# Nanobody Recognition of the AAA Domain-Containing Protein of *Aeromonas veronii*

The target was an AAA domain-containing protein from *Aeromonas veronii*, of which the chain shown may be a single domain.

Target sequence: LDLWGQIHSSAEFVWGPSCWHDIRGPVEGKHFVPKQALHVLKMLEDYLQHHETLPDVYIITPFKQIKKELQSYLKKALSSHEKLGTPLQEWLTHRIGTVHTFQGQEEKNVILVLGLSIDKSGAANWASSKPNLLNVALTRAQKRVYIVGCKETWGSLPFFSDALKDLESKPVVQANRAISLPSMQGDTYLKVPSYS

Starting nanobody, numbered sequentially along the chain: QVQLVESGGGLVQPGGSLRLSCAASGFHLFLFDASWVRQAPGEGFEWVSSIDDDGNIYDGDSAKGRFTTSRDDAKNTLYLQMSNLQPEDTGVYYCATLSLFSPDPEYASWGQGTQVTVSS

Structure prediction before any mutation:
């Protein structure tokens, strides 16, 4: 019995459908939220549990500081993968950038890393003065988009409010609820291979 | 090479203790929800306990204060300390890491299991 083969045959994609991951935390520097970088790392390492190469994805951010910090963070964290089938430095250089980096290019998956905390209304107003940034970032995605950022900071701004409404109407992957735990109050469940 | 390897099982008398280990390689274990699951002969899988990525512990009915789950991030290893073992605890014990992002169980990773036998 190959239970893992049966499980894989039912999957559509490791990160699930497009969604907005509401990840907030302290800002370092002007724009960078380290918890958002940690979340991107979790996505990449979850992918690597099931694949030998890094995914075909563009990681897009409105701020150059976030591009640089994210590249540095992921390089340090992923350097320990001895048989990674992807040249790590080249991947980081070509797959992580600002909106202008990927203008005119497309990819199946896009991760949009927003930055900023709840208290950064000035930078949120700057983002709302650039109405095509979100549209350009979202139109890079051929199949799936994953927004990583604070819903409270960004969700009421033009274009972002439409994205929030659209993504909230779809199933949202619960990062810590992929398996229901039988003894917990009905908020979780355990799915175990039971095929014969 | 993403891999989970359980160890520490064996034969023990009723009332005895065992410590199970699950060594992860190829990824950072602490980033994921991780669970101990067991299967008795001729039966389905039973959830034993879990630790989430924040370090919170959740115990199933079978653990009932007898089993302690922990994780050593430096060793990238999940542990299950079992005490006061009884014959009904006999089975193959697996560790599993769960995808944080997909509800589809096909994105859970499982080890090969380690046998625990409680018999006088």
């Amino acid at each position: 019995l190959d239970l893992w083969g049966q499980i894989h045959s039912s999957a559509e994609f490791v990160w699930g459908p497009s969604c907005w991951h509401d990840i907030r935390g302290p800002v370092e520097g002007k724009h960078f939220v380290p918890k958002q970088a940690l979340h991107v790392l979790k996505m990449l390492e979850d992918y690597l549990q099931h694949h030998e190469t890094l995914p075909d994805v563009y990681i897009i951010t409105p701020f150059k500081q976030i591009k640089k910090e994210l590249q540095s963070y992921l390089k340090k964290a992923l350097s320990s993968h001895e048989k990674l089938g992807t040249p790590l430095q080249e991947w980081l250089t070509h797959r992580i950038g600002t909106v202008h980096t990927f203008q005119g290019q497309e990819e199946k998956n896009v991760i949009l890393v927003l930055g900023l905390s709840i208290d950064k209304s000035g930078a949120a107003n700057w983002a709302s003065s650039k109405p095509n940034l979100l549209n350009v970032a979202l139109t890079r995605a051929q199949k799936r988009v994953y927004i990583v950022g604070c819903k409270e900071t960004w969700g009421s701004l033009p274009f972002f409010s439409d994205a929030l409404k659209d993504l909230e109407s779809k199933p949202v992957v619960q990062a810590n609820r992929a398996i229901s735990l039988p003894s917990m109050q009905g908020d979780t469940y355990l799915k175990v291979p039971s095929y014969s | 090479q993403v891999q989970l390897v359980e160890s520490g099982g064996g034969l023990v008398q009723p009332g005895g203790s065992l410590r199970l280990s699950c060594a992860a390689s190829g990824f950072h274990l602490f980033l994921f929800d991780a669970s101990w699951v067991r299967q008795a002969p001729g039966e389905g899988f039973e959830w034993v306990s879990s630790i989430d990525d924040d370090g919170n512990i959740y115990d199933g009915d079978s653990a009932k204060g007898r089993f302690t789950t922990s994780r050593d991030d430096a060793k990238n290893t999940l542990y299950l300390q079992m005490s006061n073992l009884q014959p009904e605890d006999t089975g193959v014990y697996y560790c599993a890491t769960l995808s944080l992002f997909s509800p589809d169980p096909e994105y859970a990773s499982w080890g090969q299991g380690t046998q625990v036998t409680v018999s006088s």

No binding was measured for this work: every structure and every effect described below is a computed prediction.

## The CDR3 loop and its CDR1 neighbours

The first candidate carried one CDR3 mutation, Ser99Lys, which the model predicted would weaken the interface with the target. In the starting nanobody, the first working design, Ser99 hydrogen-bonded to the target's Asp46, a helical residue. The lysine variant could not be placed reliably, so its new contacts are unknown. Lysine's positive charge might have been expected to suit Asp46, and the contacts do not explain the loss.

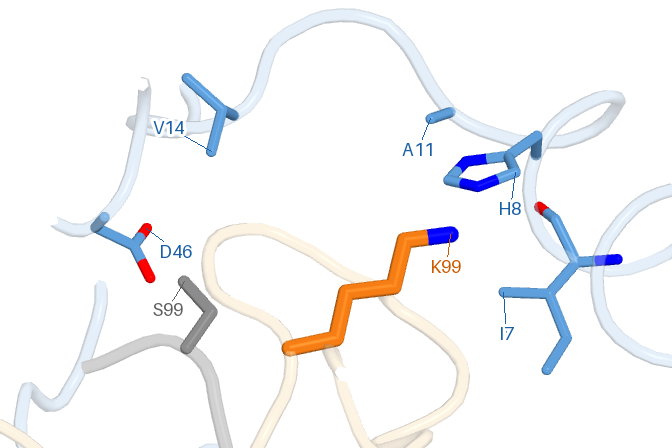
Ser99Lys laid onto the earlier design's pose, with the old side chain in gray, the new one in orange and the target's Ile7, His8, Ala11, Val14 and Asp46 in blue. Here and below, any dashes link polar atoms that lie close in one sampled model; the text follows the consensus of the predictions, so the two can differ.

In this binder, the CDR3 mutation Ser109Phe was predicted to reduce binding relative to the unchanged working design. Ser109 hydrogen-bonded to Gln49 on the same target helix. Phenylalanine is much bulkier and its side chain cannot hydrogen-bond, so loss of that polar contact is a likely reason, although the variant's own pose was uncertain.

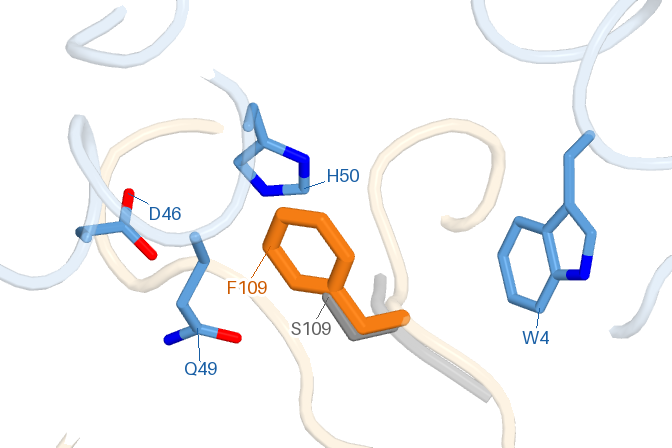
Ser109Phe laid onto the earlier design's pose, with the target's Trp4, Asp46, Gln49 and His50.

The next candidate combined Leu31Val in CDR1 with Tyr107Ser in CDR3, and was predicted to underperform the working design in binding the target. Leu31 had packed against the target's Leu41, Lys42 and Glu45. Tyr107 had packed against Ala11, Phe13, Val14 and His50, and its backbone had hydrogen-bonded to His50. Both replacements are smaller, which probably reduced packing, but the model gave no dependable pose and the two effects cannot be separated.

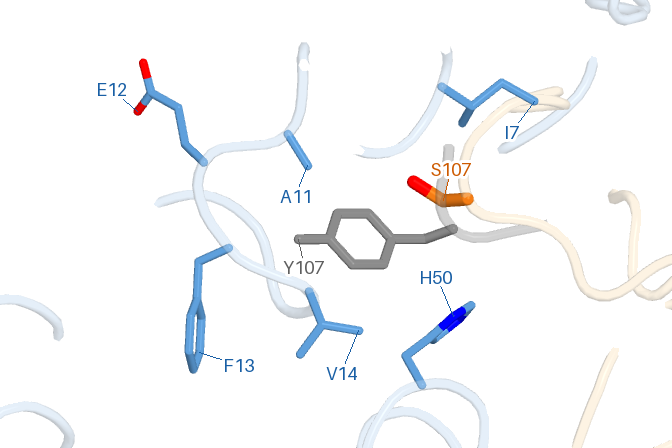
Tyr107Ser laid onto the earlier design's pose, with the target's Ile7, Ala11, Glu12, Phe13, Val14 and His50.

The model predicted that Phe101Tyr, in CDR3, would weaken the interface with the target. Phe101 of the working design was surrounded by target residues, packing against Trp15, His21, His39, Lys42, Met43, Asp46 and Val173. Tyrosine keeps the ring but adds a polar hydroxyl, which may have been poorly accommodated in so crowded a site. The variant's placement was too uncertain to show where the new side chain went.

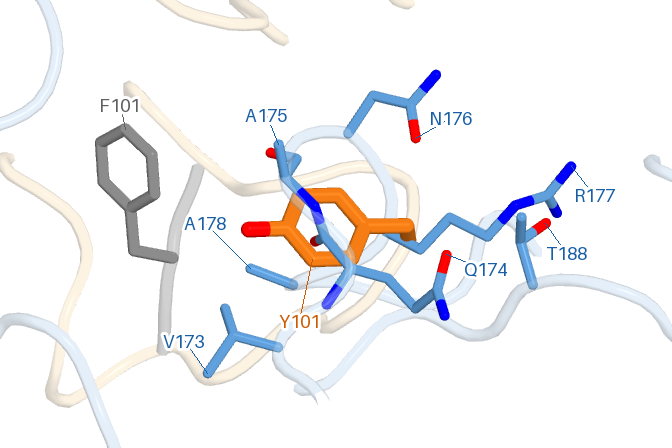
Phe101Tyr laid onto the earlier design's pose, with the target's Val173, Gln174, Ala175, Asn176, Arg177, Ala178 and Thr188.

In this binder, Ser50Thr in CDR2 together with Ser109Asp in CDR3 was predicted to reduce binding. Ser50 had no steady contact with the target, whereas Ser109 hydrogen-bonded to the target's Gln49. Aspartate can also hydrogen-bond, but its negative charge may suit this spot less well than serine's neutral hydroxyl. With no trustworthy pose for the variant, neither mutation could be singled out.

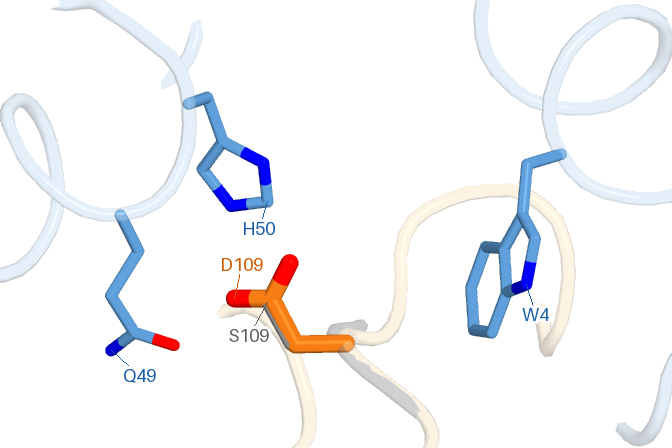
Ser109Asp laid onto the earlier design's pose, with the target's Trp4, Gln49 and His50.

The candidate carrying Phe27Tyr in CDR1 and Tyr107Trp in CDR3 was predicted to underperform the working design in binding the target. Phe27 had packed against the target's Gln49, and Tyr107 against Ala11, Phe13, Val14 and His50, with a backbone hydrogen bond to His50. Both replacements are still aromatic, so loss of aromaticity cannot be the reason. The variant's contacts remained unresolved, and the earlier ones do not settle the matter.

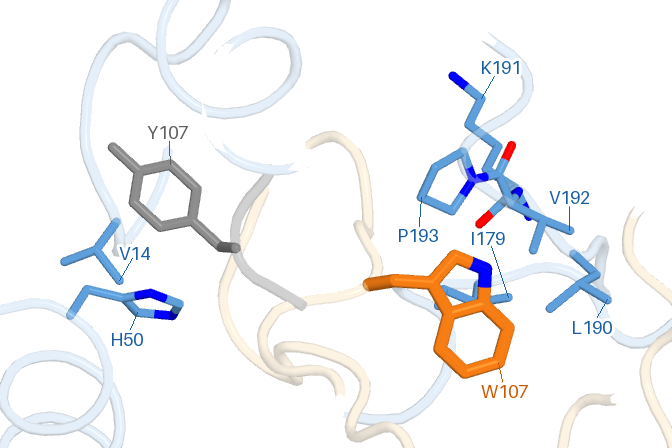
Tyr107Trp laid onto the earlier design's pose, with the target's Val14, His50, Ile179, Leu190, Lys191, Val192 and Pro193.

The model predicted that Phe32Ile in CDR1, paired with Pro105Asn in CDR3, would weaken the interface with the target. Phe32 had packed against the target's Glu45 and Asp46, while Pro105 made only slight contact with Ile7. Isoleucine is hydrophobic but lacks an aromatic ring, a possible reason for the loss. The pair was not tested separately, and its pose was unreliable.

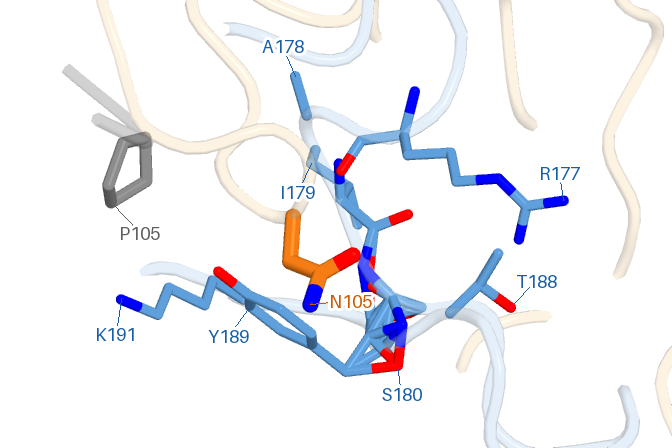
Pro105Asn laid onto the earlier design's pose, with the target's Arg177, Ala178, Ile179, Ser180, Thr188, Tyr189 and Lys191.

In this binder, the CDR3 mutation Ser102Val was predicted to reduce binding. Ser102 had only grazed the target's Phe13, Val14, Gly16 and Val173. Valine is bulkier and nonpolar, but the model did not settle on a pose for it, and such light contacts do not explain the result. The starting nanobody remained the working design.

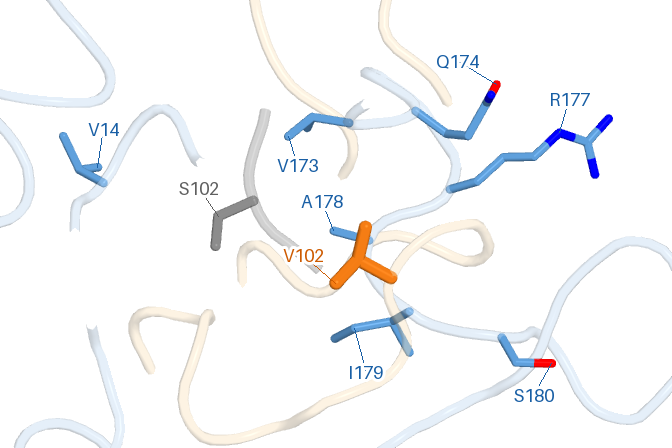
Ser102Val laid onto the earlier design's pose, with the target's Val14, Val173, Gln174, Arg177, Ala178, Ile179 and Ser180.

## The CDR1 loop

The candidate carrying Phe30Arg in CDR1 was predicted to outperform the working design in binding the target, and its mutation was carried forward. Neither Phe30 nor Arg30 had a steady target contact. The predicted pose shifted, however, and the binder's Pro105 came to pack against the target's Ser180. That single gain is too little to explain the improvement.

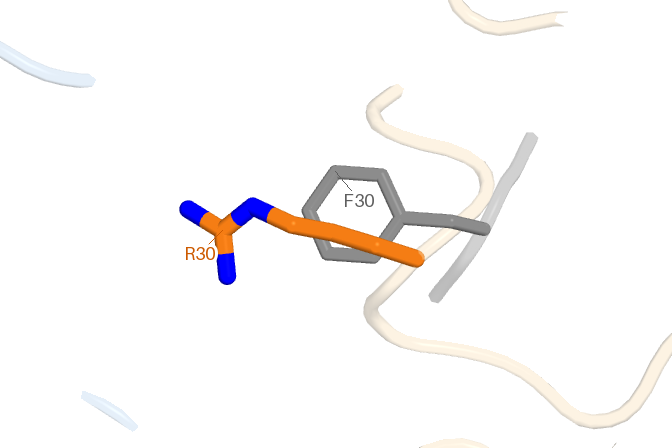
Phe30Arg, with no target residue close enough to be drawn.

The model predicted that Phe32Leu, also in CDR1, would weaken the interface with the target by a large margin. Phe32 of the new working design packed against the target's Glu45, Asp46 and Gln49. Leucine is hydrophobic but not aromatic, so loss of the flat ring probably mattered here. The variant itself had no dependable pose.

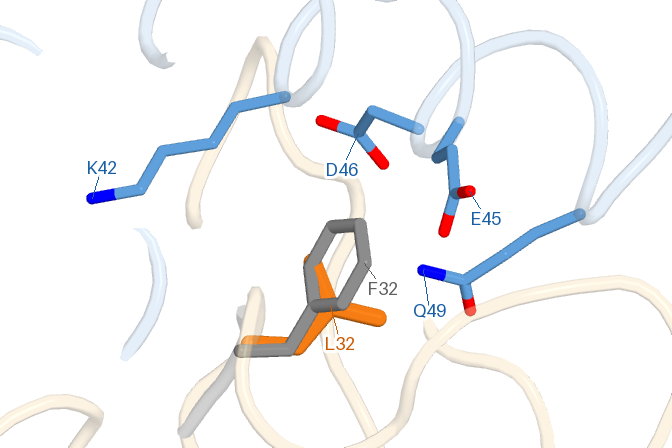
Phe32Leu laid onto the earlier design's pose, with the target's Lys42, Glu45, Asp46 and Gln49.

In this binder, the CDR1 mutation Asp33Val was predicted to boost binding, and it joined Phe30Arg in the working design. Position 33 had no steady target contact before or after the change. The mutation replaced a negative charge with a small hydrophobic side chain, but the listed contacts do not show why this helped.

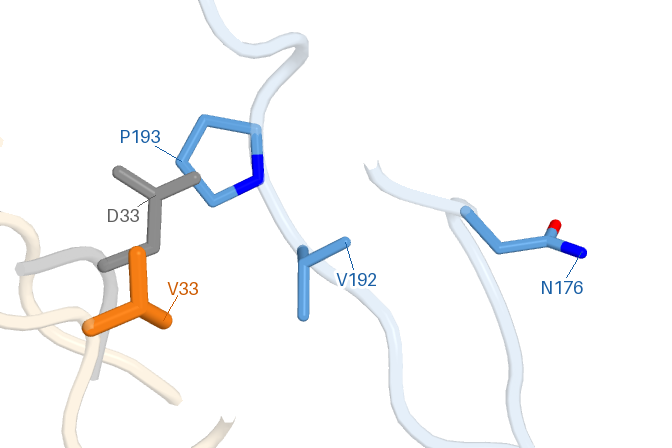
Asp33Val, with the target's Asn176, Val192 and Pro193.

## The CDR3 tip and CDR2

The candidate with two CDR3 mutations, Thr97Ile and Pro103Val, was predicted to underperform the working design in binding the target. Thr97 had hydrogen-bonded to the target's Gln49, whereas Ile97 only packed against it. At position 103, packing moved from the target's Val173 to Arg177. Isoleucine's side chain cannot hydrogen-bond, so the lost polar contact may have contributed, but the two changes were made together.

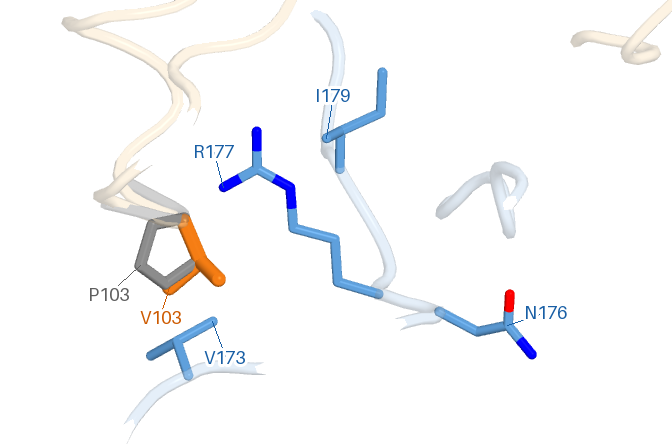
Pro103Val, with the target's Val173, Asn176, Arg177 and Ile179.

The model predicted that Asp53Tyr, in CDR2, would weaken the interface with the target severely. Asp53 had formed a salt bridge with the target's Lys42. Tyrosine is uncharged and cannot replace it, a probable cause of the loss. The variant was modelled in a different pose, with Tyr53 packing against the target's Thr139.

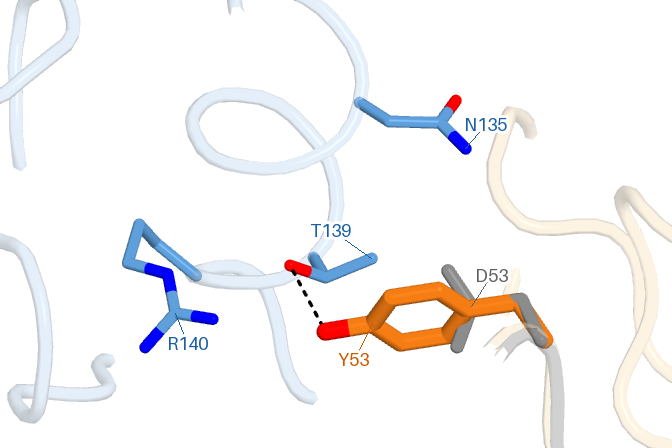
Asp53Tyr, with the old binder laid onto the new pose and the target's Asn135, Thr139 and Arg140.

## CDR1 against the target helix

In this binder, Phe32Ser in CDR1 was predicted to reduce binding greatly. Phe32 packed against the target's Glu45 and Asp46 in the working design. Serine is small and polar and has no ring to offer in its place, which likely stripped out this packing. No reliable pose emerged for the variant.

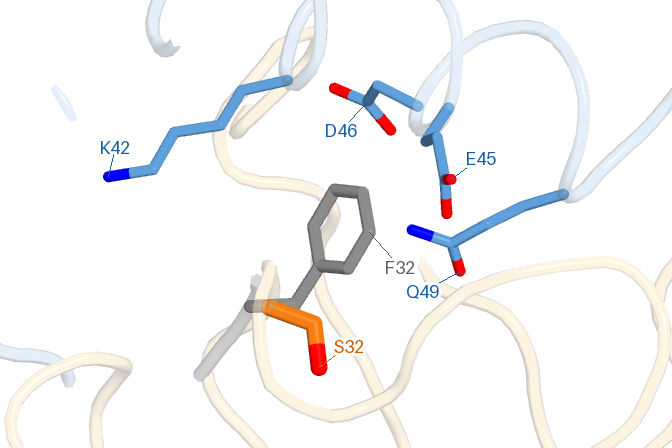
Phe32Ser laid onto the earlier design's pose, with the target's Lys42, Glu45, Asp46 and Gln49.

The candidate carrying Leu31Glu in CDR1 was predicted to fall far below the working design in binding the target. Leu31 had packed against the target's Leu41 and Glu45. Glutamate replaces a hydrophobic side chain with a negative charge, which would be unfavorable beside Leu41 and the like-charged Glu45. This remains an inference, as the variant could not be positioned with confidence.

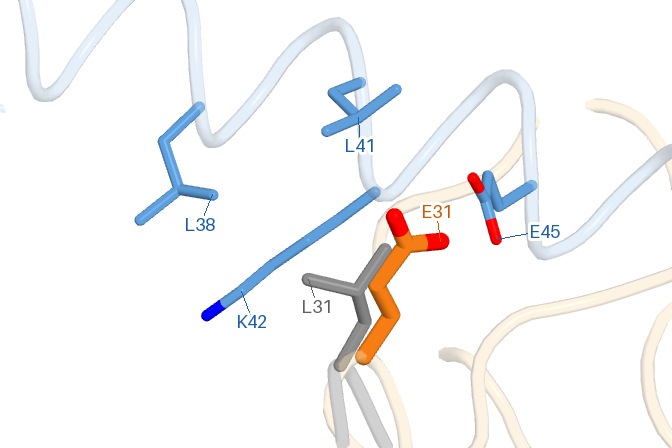
Leu31Glu laid onto the earlier design's pose, with the target's Leu38, Leu41, Lys42 and Glu45.

## Leu100 and the start of CDR1

The model predicted that Leu100Ile, in CDR3, would weaken the interface with the target. Leu100 had packed against the target's Lys42 and Tyr195, and its backbone had hydrogen-bonded to Asp46. Isoleucine kept the Lys42 packing and the backbone bond but lost Tyr195. Elsewhere, the binder's Val37 and Pro105 lost their packing against the target's Leu190 and Ser180. The differently shaped side chain may therefore have fitted less well.

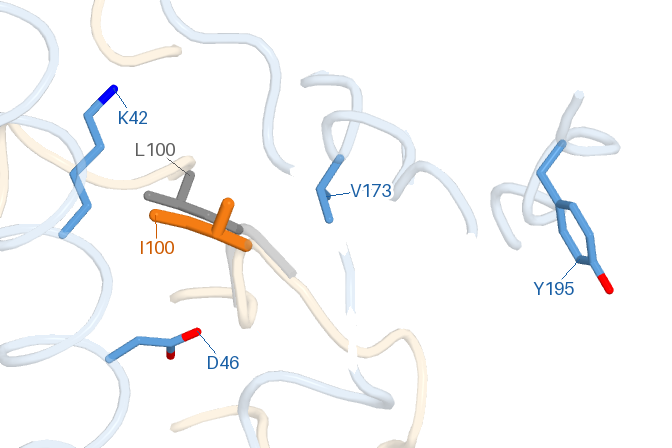
Leu100Ile, with the target's Lys42, Asp46, Val173 and Tyr195.

In this binder, Gly26Tyr in CDR1 together with Asp104Arg in CDR3 was predicted to boost binding, and both mutations were carried forward. The backbone of residue 26 kept its hydrogen bond to the target's His81, while the new tyrosine side chain packed against His81 and Lys83. Arg104, like Asp104, had no steady contact. The pose also shifted: the binder's Gln1, Val2 and Phe27 gained packing against the target's Glu52, Leu48 and Glu45, while His28, Leu31 and Val37 each lost a contact. Tyr26's added surface may have helped, but the mutations were not separated.

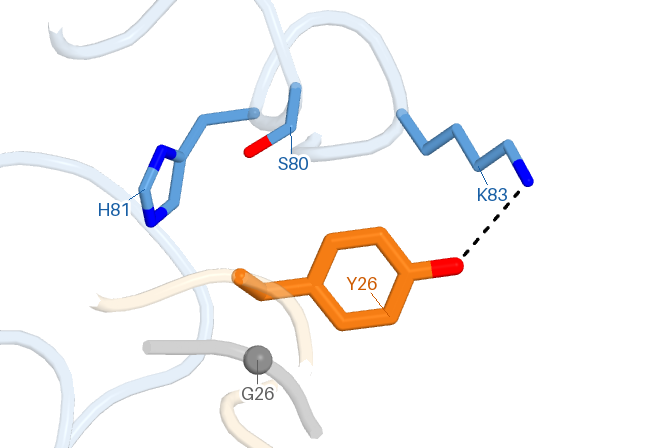
Gly26Tyr, with the target's Ser80, His81 and Lys83.

The candidate carrying His28Thr in CDR1 was predicted to underperform the working design in binding the target. Both residues hydrogen-bonded to the target's Glu45 through backbone and side chain, but threonine lost histidine's packing against Glu45 and Ala77. Its smaller, non-aromatic side chain probably accounts for that. With a shift in pose, Leu31 regained Glu45, while Gln1, Val2 and Phe27 lost the packing they had just gained.

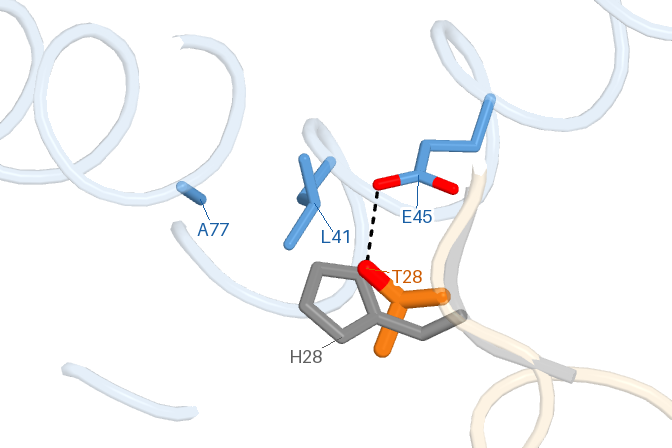
His28Thr, with the target's Leu41, Glu45 and Ala77.

## The complete interface

The overall best was therefore the design carrying Gly26Tyr, Phe30Arg, Asp33Val and Asp104Arg, predicted to bind far better than the starting nanobody, with a confidently modelled interface.

Final nanobody: QVQLVESGGGLVQPGGSLRLSCAASYFHLRLFVASWVRQAPGEGFEWVSSIDDDGNIYDGDSAKGRFTTSRDDAKNTLYLQMSNLQPEDTGVYYCATLSLFSPRPEYASWGQGTQVTVSS

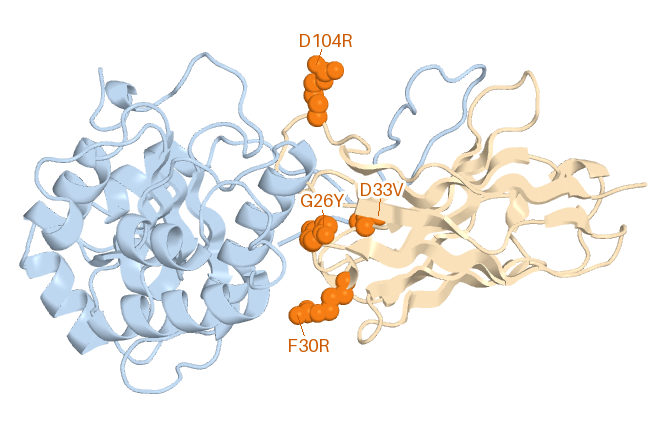
The whole final complex, with the target in pale blue, the binder in pale orange and the side chains that differ from the start as orange spheres.

## What this target wants from a binder

The predictions favor a binder that lies along the target helix containing Leu41, Lys42, Glu45, Asp46 and Gln49. Position 32 needs an aromatic side chain: leucine and serine were each far worse alone, and isoleucine was worse in a pair. Position 31 favors leucine, and an acid there should be avoided. Position 53 needs a negative charge to meet Lys42.

In CDR3, the predictions favor phenylalanine over tyrosine at 101, leucine over isoleucine at 100, and serine at 99, 102 and 109, although the case against aspartate at 109 rests on a paired change. Threonine at 97 and tyrosine at 107 are also best kept, with the same reservation. In CDR1, histidine at 28 outperformed threonine.

Arginine at 30 and valine at 33 were each favored without a contact to explain why. Tyrosine at 26 offers packing against His81 and Lys83, but its benefit cannot be separated from that of arginine at 104.